# Nanobody variants against a KTSC domain-containing protein

The target is a KTSC domain-containing protein from Alphaproteobacteria.

Target sequence: MPPVSSTAIGYVAFNNKLQTLTITFRKRGRYTYYGISQEVFAAFLAASSKGRFFNFSIKDSYEYTRA

Starting nanobody, numbered sequentially along the chain: QVQLVESGGGLVQAGGSLRLSCAASGLTLDNYLMAWFRRAPGKEREFVAAIFWSTGSAYYADSVKGRFTISRDHAKNTVSLQMNSLRPEDTAVYYCAARDLNDVRINDARLLNAYWGQGTRVTVSA

Structure prediction before any mutation:
Amino acid sequence: MPPVSSTAIGYVAFNNKLQTLTITFRKRGRYTYYGISQEVFAAFLAASSKGRFFNFSIKDSYEYTRA
Amino acid sequence: QVQLVESGGGLVQAGGSLRLSCAASGLTLDNYLMAWFRRAPGKEREFVAAIFWSTGSAYYADSVKGRFTISRDHAKNTVSLQMNSLRPEDTAVYYCAARDLNDVRINDARLLNAYWGQGTRVTVSA
């Protein structure tokens, strides 16, 4: 998946029990990332640039499916 | 009935400190994310800090790291925010929020379906 900007992220859903992070990108659709710990999710929430955090820490580090 | 009640806001000079508290009632917090958000006049709510109730792990916005500390007290069912080295730009209404970690949803920086307190005002004078 090519890099995204912070403004591309519109909707985020996290389920701690399933360790899933679902991101709906405004122009690229919905992706669910697996194995996302609550610590990673909290860091994502705290990041000043969510797009930069996703690109560097999530995009290529976790398996995913496209909805 | 679920209720979150913030307290501890007030007027303080730049460089000073305040401690905010958020008391939760009607809610078992075992699997909850507890958070502080703030809203400055004319702006959207922004994330300040969060703590995982079960583990005590804490996370902070870059603008407050090193100055603010979030903590929880299991016995009192409360979350606190210690705010040190306050700046005029920290002036805002501060809101406590609670959300089940197994169903966190955010749309355009809005934490959806969270419980929210009514807020406590913090004013930092120059």

Every structure and effect described here comes from computational prediction rather than measurement.

## The three binding loops

Does Phe52Thr, in the binder's CDR2 loop, leave predicted affinity intact?

No, predicted affinity rises. Phe52 lies against Gln38 and Ala42 of the target's helix, whereas the smaller threonine only grazes Gln38. Elsewhere, binder Ile106 gains packing with target Phe41, and binder Asn102 loses its packing with target Lys17. Removing the ring may let the binder settle more comfortably. This candidate becomes the parent, the design on which further replacements are made.

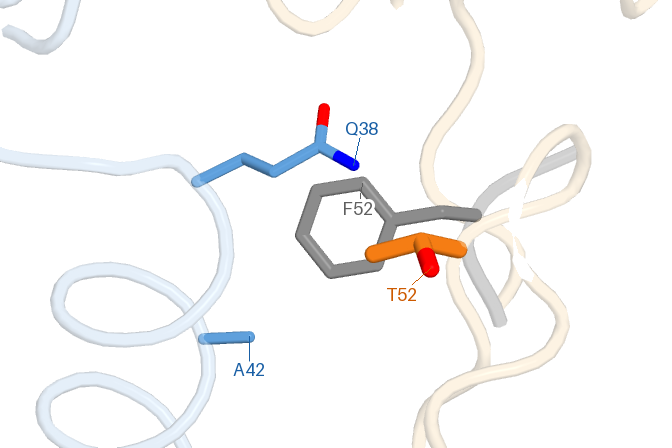
Phe52Thr beside target Gln38 and Ala42, with the old side chain gray, the new one orange and target residues blue. Dashes in these pictures mark polar contacts in a single prediction; only those that persist from model to model count as bonds in the text.

If Asn107Asp is made in CDR3, is the modelled binder stronger or weaker?

Weaker, by prediction, so the parent stays. Both side chains only brush target Gly10 and Tyr11. Aspartate adds a negative charge at similar size, but the contacts do not explain the loss.

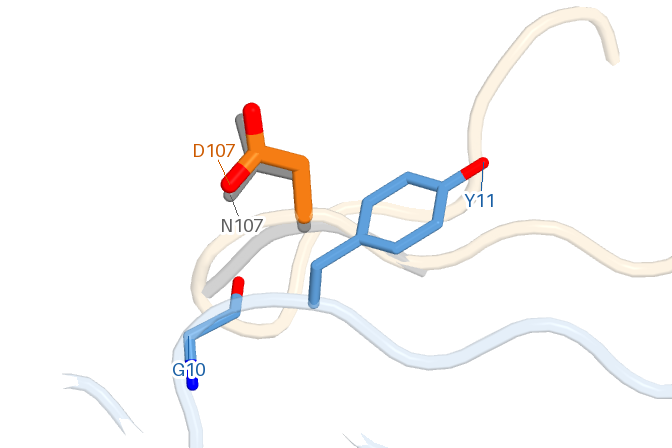
Asn107Asp beside target Gly10 and Tyr11.

What is the predicted binding outcome of Leu33His, in CDR1?

A predicted reduction, and the parent stands. Leucine's light contact with target Leu45 gives way to an equally light one with Ala42. Binder Phe47 loses its packing with Leu45, while binder Ile106 shifts from target Phe41 to Leu45. A polar ring may suit this hydrophobic helix face poorly.

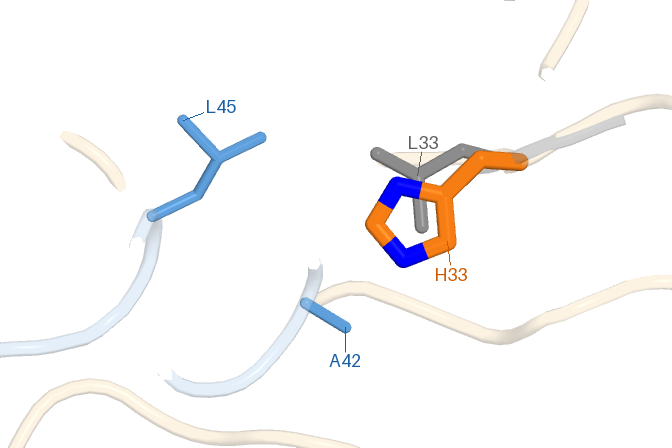
Leu33His beside target Ala42 and Leu45.

Is the Ala109Gly version expected to bind better than the parent?

No, they are predicted to be on par, and the replacement is set aside. This CDR3 position makes no lasting target contact with or without its methyl group. Packing shifts elsewhere, including a move of binder Ile106 from target Phe41 to Leu45, without net benefit.

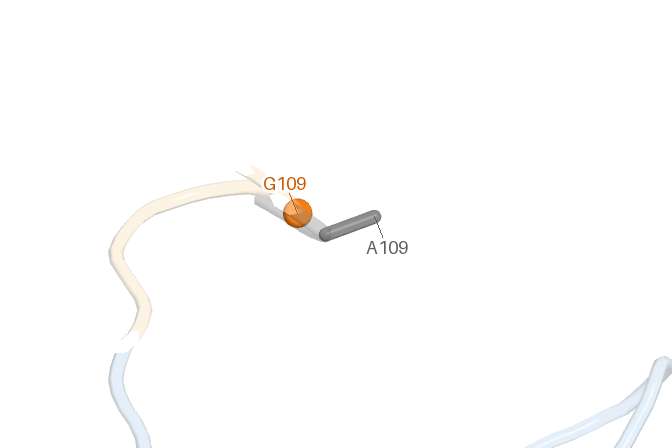
Ala109Gly, with no target residue close enough to draw.

Does predicted affinity survive Ser54Met, in CDR2?

No, it drops sharply in the model, and serine stays. Ser54 just reaches target Gln38, while the methionine candidate cannot be placed reliably on the target. The longer side chain might crowd the helix, though there are no new contacts to confirm this.

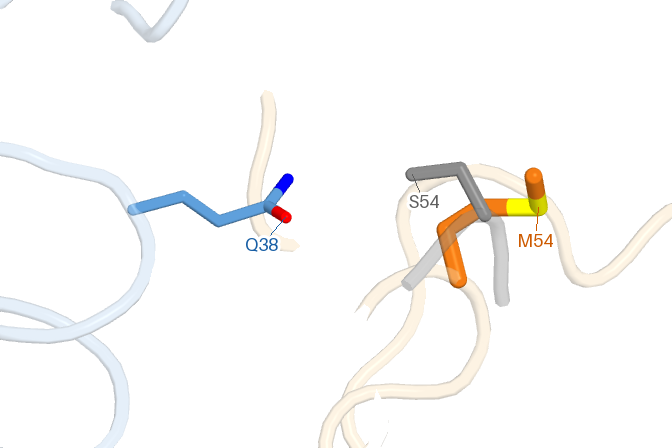
Ser54Met beside target Gln38.

## CDR3 along the target's strand

Would Asn102Ser give a stronger or weaker predicted binder?

Much weaker, by prediction, so it is dropped. Binder Asn102 hydrogen-bonds through its backbone to target Asn15 and through its side chain to the backbone of target Lys17. With serine, no dependable binding arrangement emerges. It may be too short to reach Lys17.

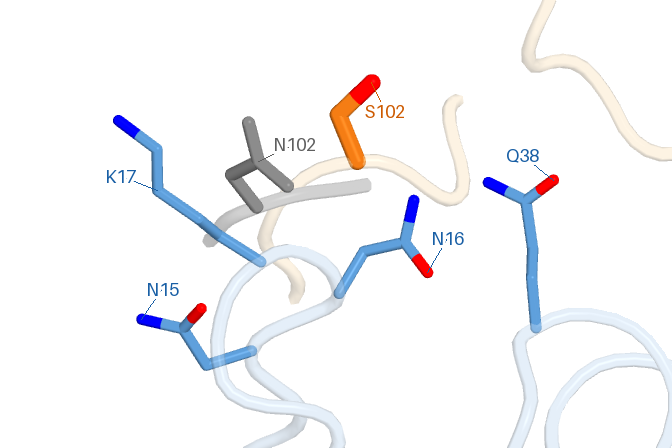
Asn102Ser near target Asn15, Asn16, Lys17 and Gln38.

What happens to computed binding when Asn107Asp and Ala109Gly come together?

Computed binding improves, and this candidate becomes the parent. Asp107 rests against target Tyr11, which asparagine only brushes. Gly109 still has no steady partner, and binder Ile106 loses its packing with target Phe41. Separately, on the same parent, the first replacement hurts and the second is neutral, so the gain belongs to the pair. Glycine's flexibility may help the loop accommodate aspartate.

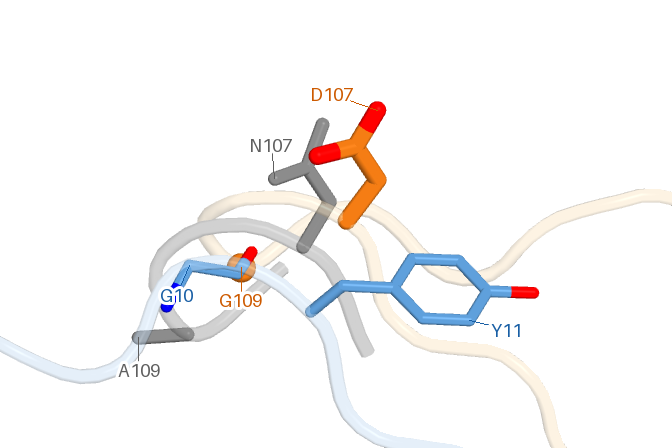
Asn107Asp and Ala109Gly with target Gly10 and Tyr11.

Is the candidate with Thr55Ser and Asn102Asp predicted to outdo the parent?

No, their predicted binding is similar, and neither replacement is kept. In CDR2, either residue at 55 skims target Gln38. Asp102 preserves both hydrogen bonds, to target Asn15 and Lys17, and adds packing with Lys17. Its close resemblance to asparagine probably explains the tolerance.

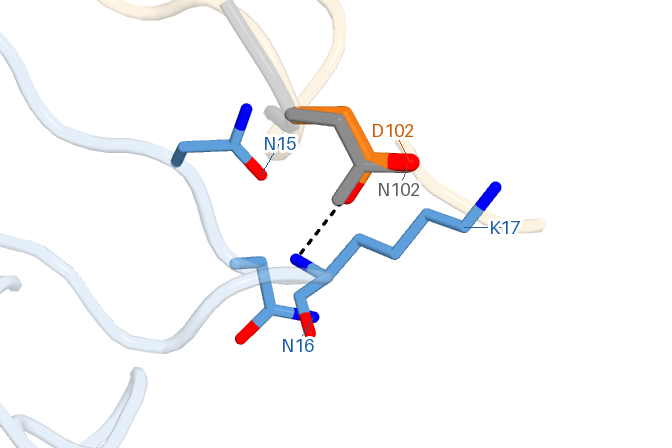
Asn102Asp beside target Asn15, Asn16 and Lys17.

Does Asp108Ile leave the binder's modelled affinity intact?

No, modelled affinity falls steeply, so aspartate remains. The backbone hydrogen bond with target Gly10 survives, but uncharged isoleucine cannot form the salt bridge with target Arg26. New contacts from binder Tyr59 and Val104 do not compensate, suggesting that this charge pair matters greatly.

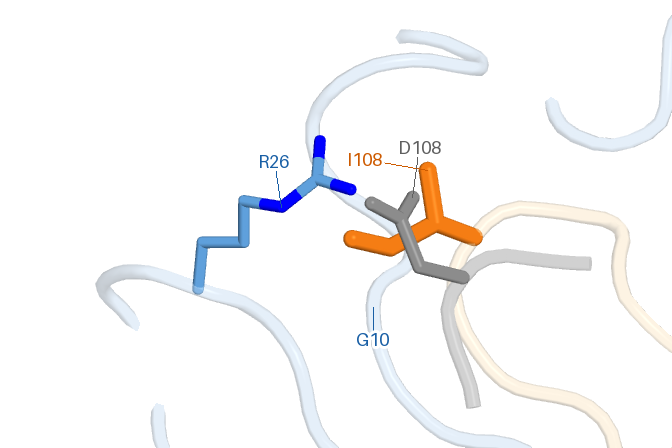
Asp108Ile beside target Gly10 and Arg26.

## The target's helix and the loop around Asn16

With Tyr59Ile and Asn102Leu, would you expect a stronger or weaker binder?

A far weaker one is predicted, and the parent stays. In the parent, CDR2 residue Tyr59 lightly touches target Ala42 and Ala46, and Asn102 makes its two hydrogen bonds. The candidate yields no trustworthy complex. Leucine's side chain cannot hydrogen-bond, which is a plausible cause, but the two effects cannot be separated.

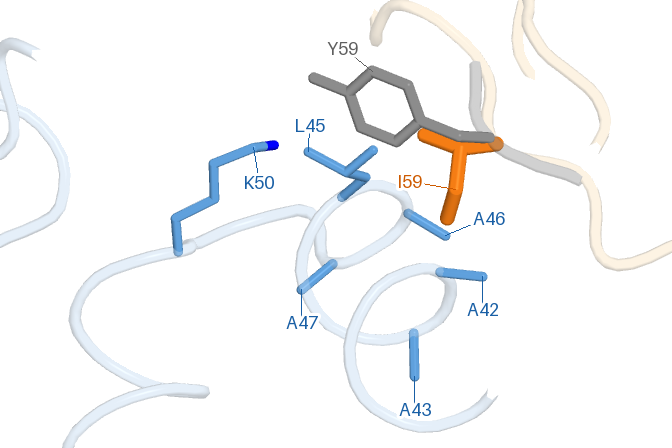
Tyr59Ile, laid onto the earlier design's pose, near target Ala42, Ala43, Leu45 and Ala46.

What is the computed binding outcome of Leu101Val, in CDR3?

A computed reduction, so leucine is retained. Leu101 nestles against target Phe14, Asn16 and Gln38. Valine keeps the packing and backbone hydrogen bond with Asn16 but loses the other two partners, probably because it is too short to span strand and helix.

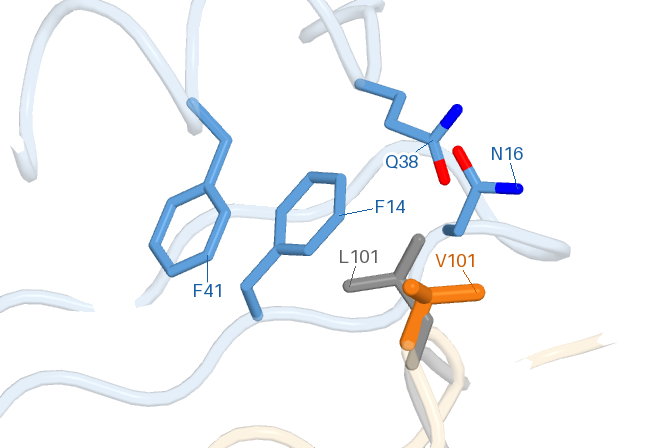
Leu101Val among target Phe14, Asn16, Gln38 and Phe41.

Is the Tyr59Lys version a better predicted binder than the parent?

No, the prediction puts them level, and tyrosine stays. In place of light contacts with target Ala42 and Ala46, lysine lies along Ala42 and Ala43 and forms a salt bridge with Glu39. The cost of drawing the charges away from water may cancel the benefit of pairing them.

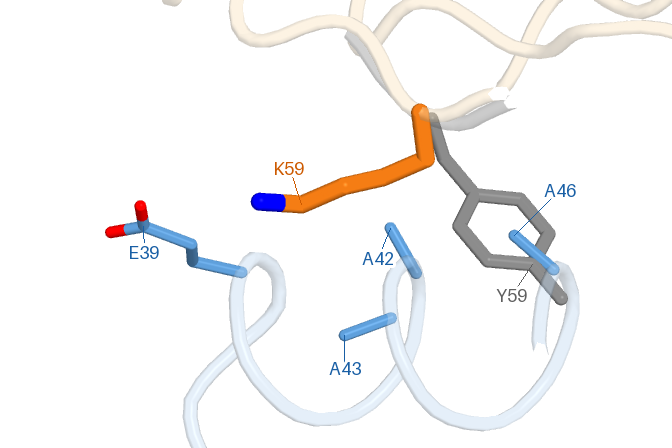
Tyr59Lys, with the old binder laid onto the new pose, near target Glu39, Ala42, Ala43 and Ala46.

Does Leu101Pro preserve predicted affinity?

No, predicted affinity drops heavily, and the candidate is discarded. Proline keeps the backbone hydrogen bond with target Asn16 and still meets Asn16 and Gln38. Like valine, it loses Phe14. Its ring also restricts the backbone, which may account for the larger penalty.

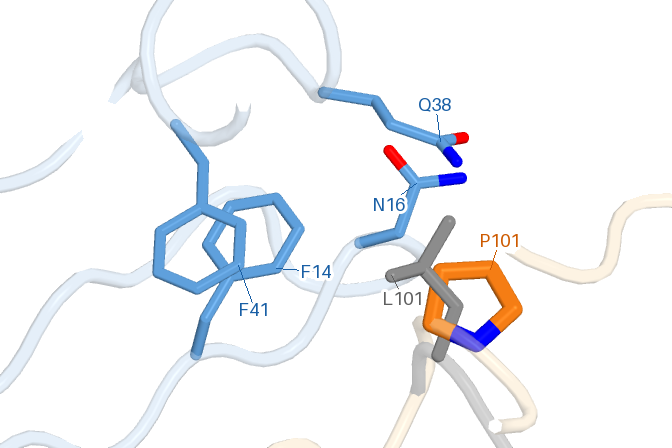
Leu101Pro among target Phe14, Asn16, Gln38 and Phe41.

If Thr55Tyr and Asn102Tyr are made, is computed binding stronger or weaker?

Computed binding is much weaker, so the parent holds. Thr55 grazes target Gln38 and Asn102 bonds to target Asn15 and Lys17, but the candidate's placement is too uncertain for comparison. Either bulky ring could be responsible.

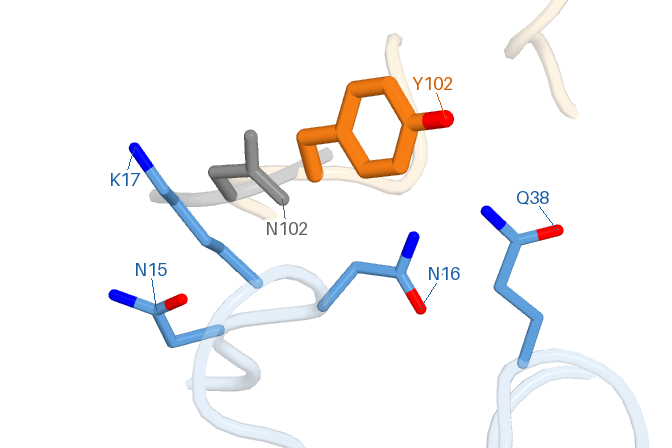
Asn102Tyr near target Asn15, Asn16, Lys17 and Gln38.

## Around target Leu45 and Tyr11

What does Arg99Ile, in CDR3, do to predicted binding?

It brings a large predicted improvement, and this candidate becomes the parent. Arginine has no persistent target contact, and isoleucine only just reaches target Leu45. Elsewhere, binder Leu33, Tyr59 and Val104 gain packing with target Ala42, Ala43 and Phe14 respectively, while binder Leu101 loses its packing with Asn16. Exchanging a long, charged side chain for a compact hydrophobic one may help the surrounding loops seat themselves.

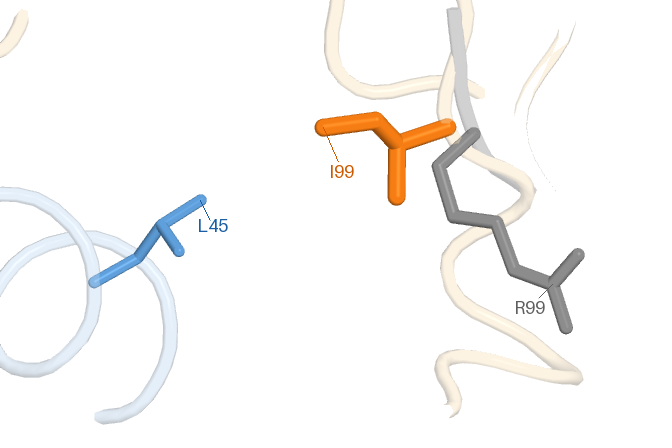
Arg99Ile, with the old binder laid onto the new pose, beside target Leu45.

Is the Tyr59Gln candidate expected to bind better than the parent?

No, expected binding is comparable, and Tyr59 is kept. Glutamine covers target Ala42 and Ala43 as tyrosine does, and adds Ala46. As with lysine, a long polar side chain appears able to stand in for the ring.

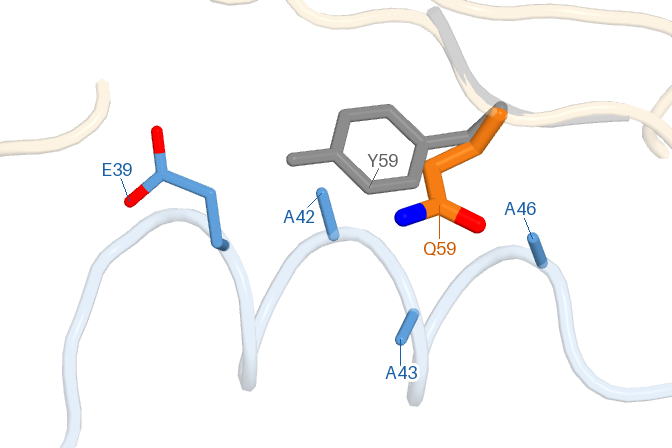
Tyr59Gln near target Glu39, Ala42, Ala43 and Ala46.

Does Asp107Ser leave computed affinity intact?

Yes, computed affinity is about the same, and the parent is unchanged. Serine sits against target Tyr11 as aspartate does, so the negative charge seems unnecessary in this parent.

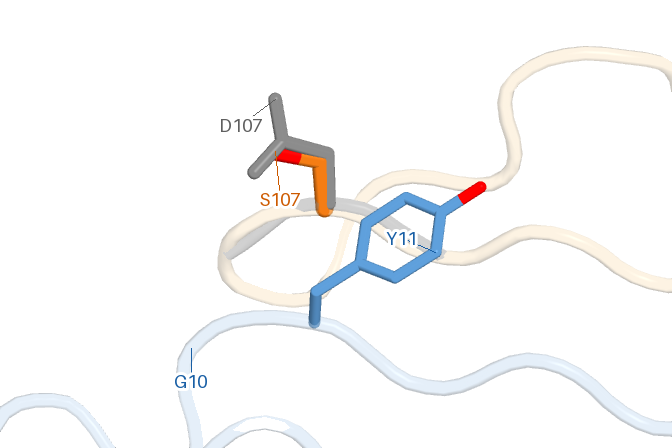
Asp107Ser beside target Gly10 and Tyr11.

## The whole interface

The best design carries Phe52Thr, Arg99Ile, Asn107Asp and Ala109Gly. It is predicted to bind far better than the start, with a confidently modelled interface.

Its sequence: QVQLVESGGGLVQAGGSLRLSCAASGLTLDNYLMAWFRRAPGKEREFVAAITWSTGSAYYADSVKGRFTISRDHAKNTVSLQMNSLRPEDTAVYYCAAIDLNDVRIDDGRLLNAYWGQGTRVTVSA

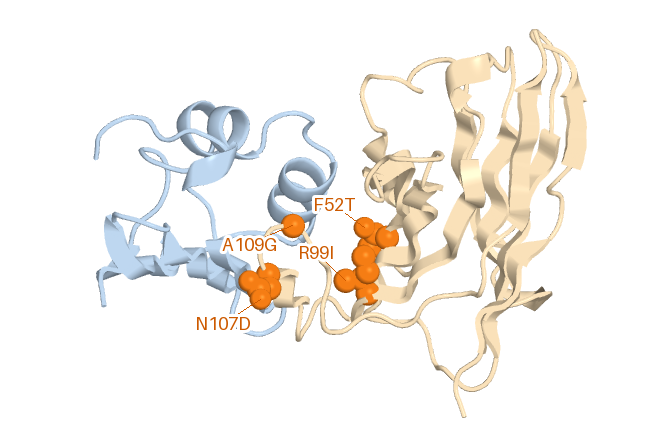
The final complex, with the target pale blue, the binder pale orange and side chains that differ from the start as orange spheres.

What does this target want from a binder?

The predictions favor a CDR3 running along the target's strand, with binder residues 101, 104, 106 and 108 making backbone hydrogen bonds to target Asn16, Phe14, Val12 and Gly10. They favor leucine at 101 to reach Phe14, asparagine or aspartate at 102 to bond with Lys17, and aspartate at 108 to pair with Arg26. Alongside Gly109, either aspartate or serine serves at 107.

Facing the helix, they favor hydrophobic Leu33 and Ile99, with framework Phe47 covering target Leu45 and Ala46, and a small threonine at 52. Position 59 accepts tyrosine, lysine or glutamine. The predictions argue against bulk at 52 or 54, histidine at 33, arginine at 99, valine or proline at 101, serine at 102, and losing the salt bridge at 108.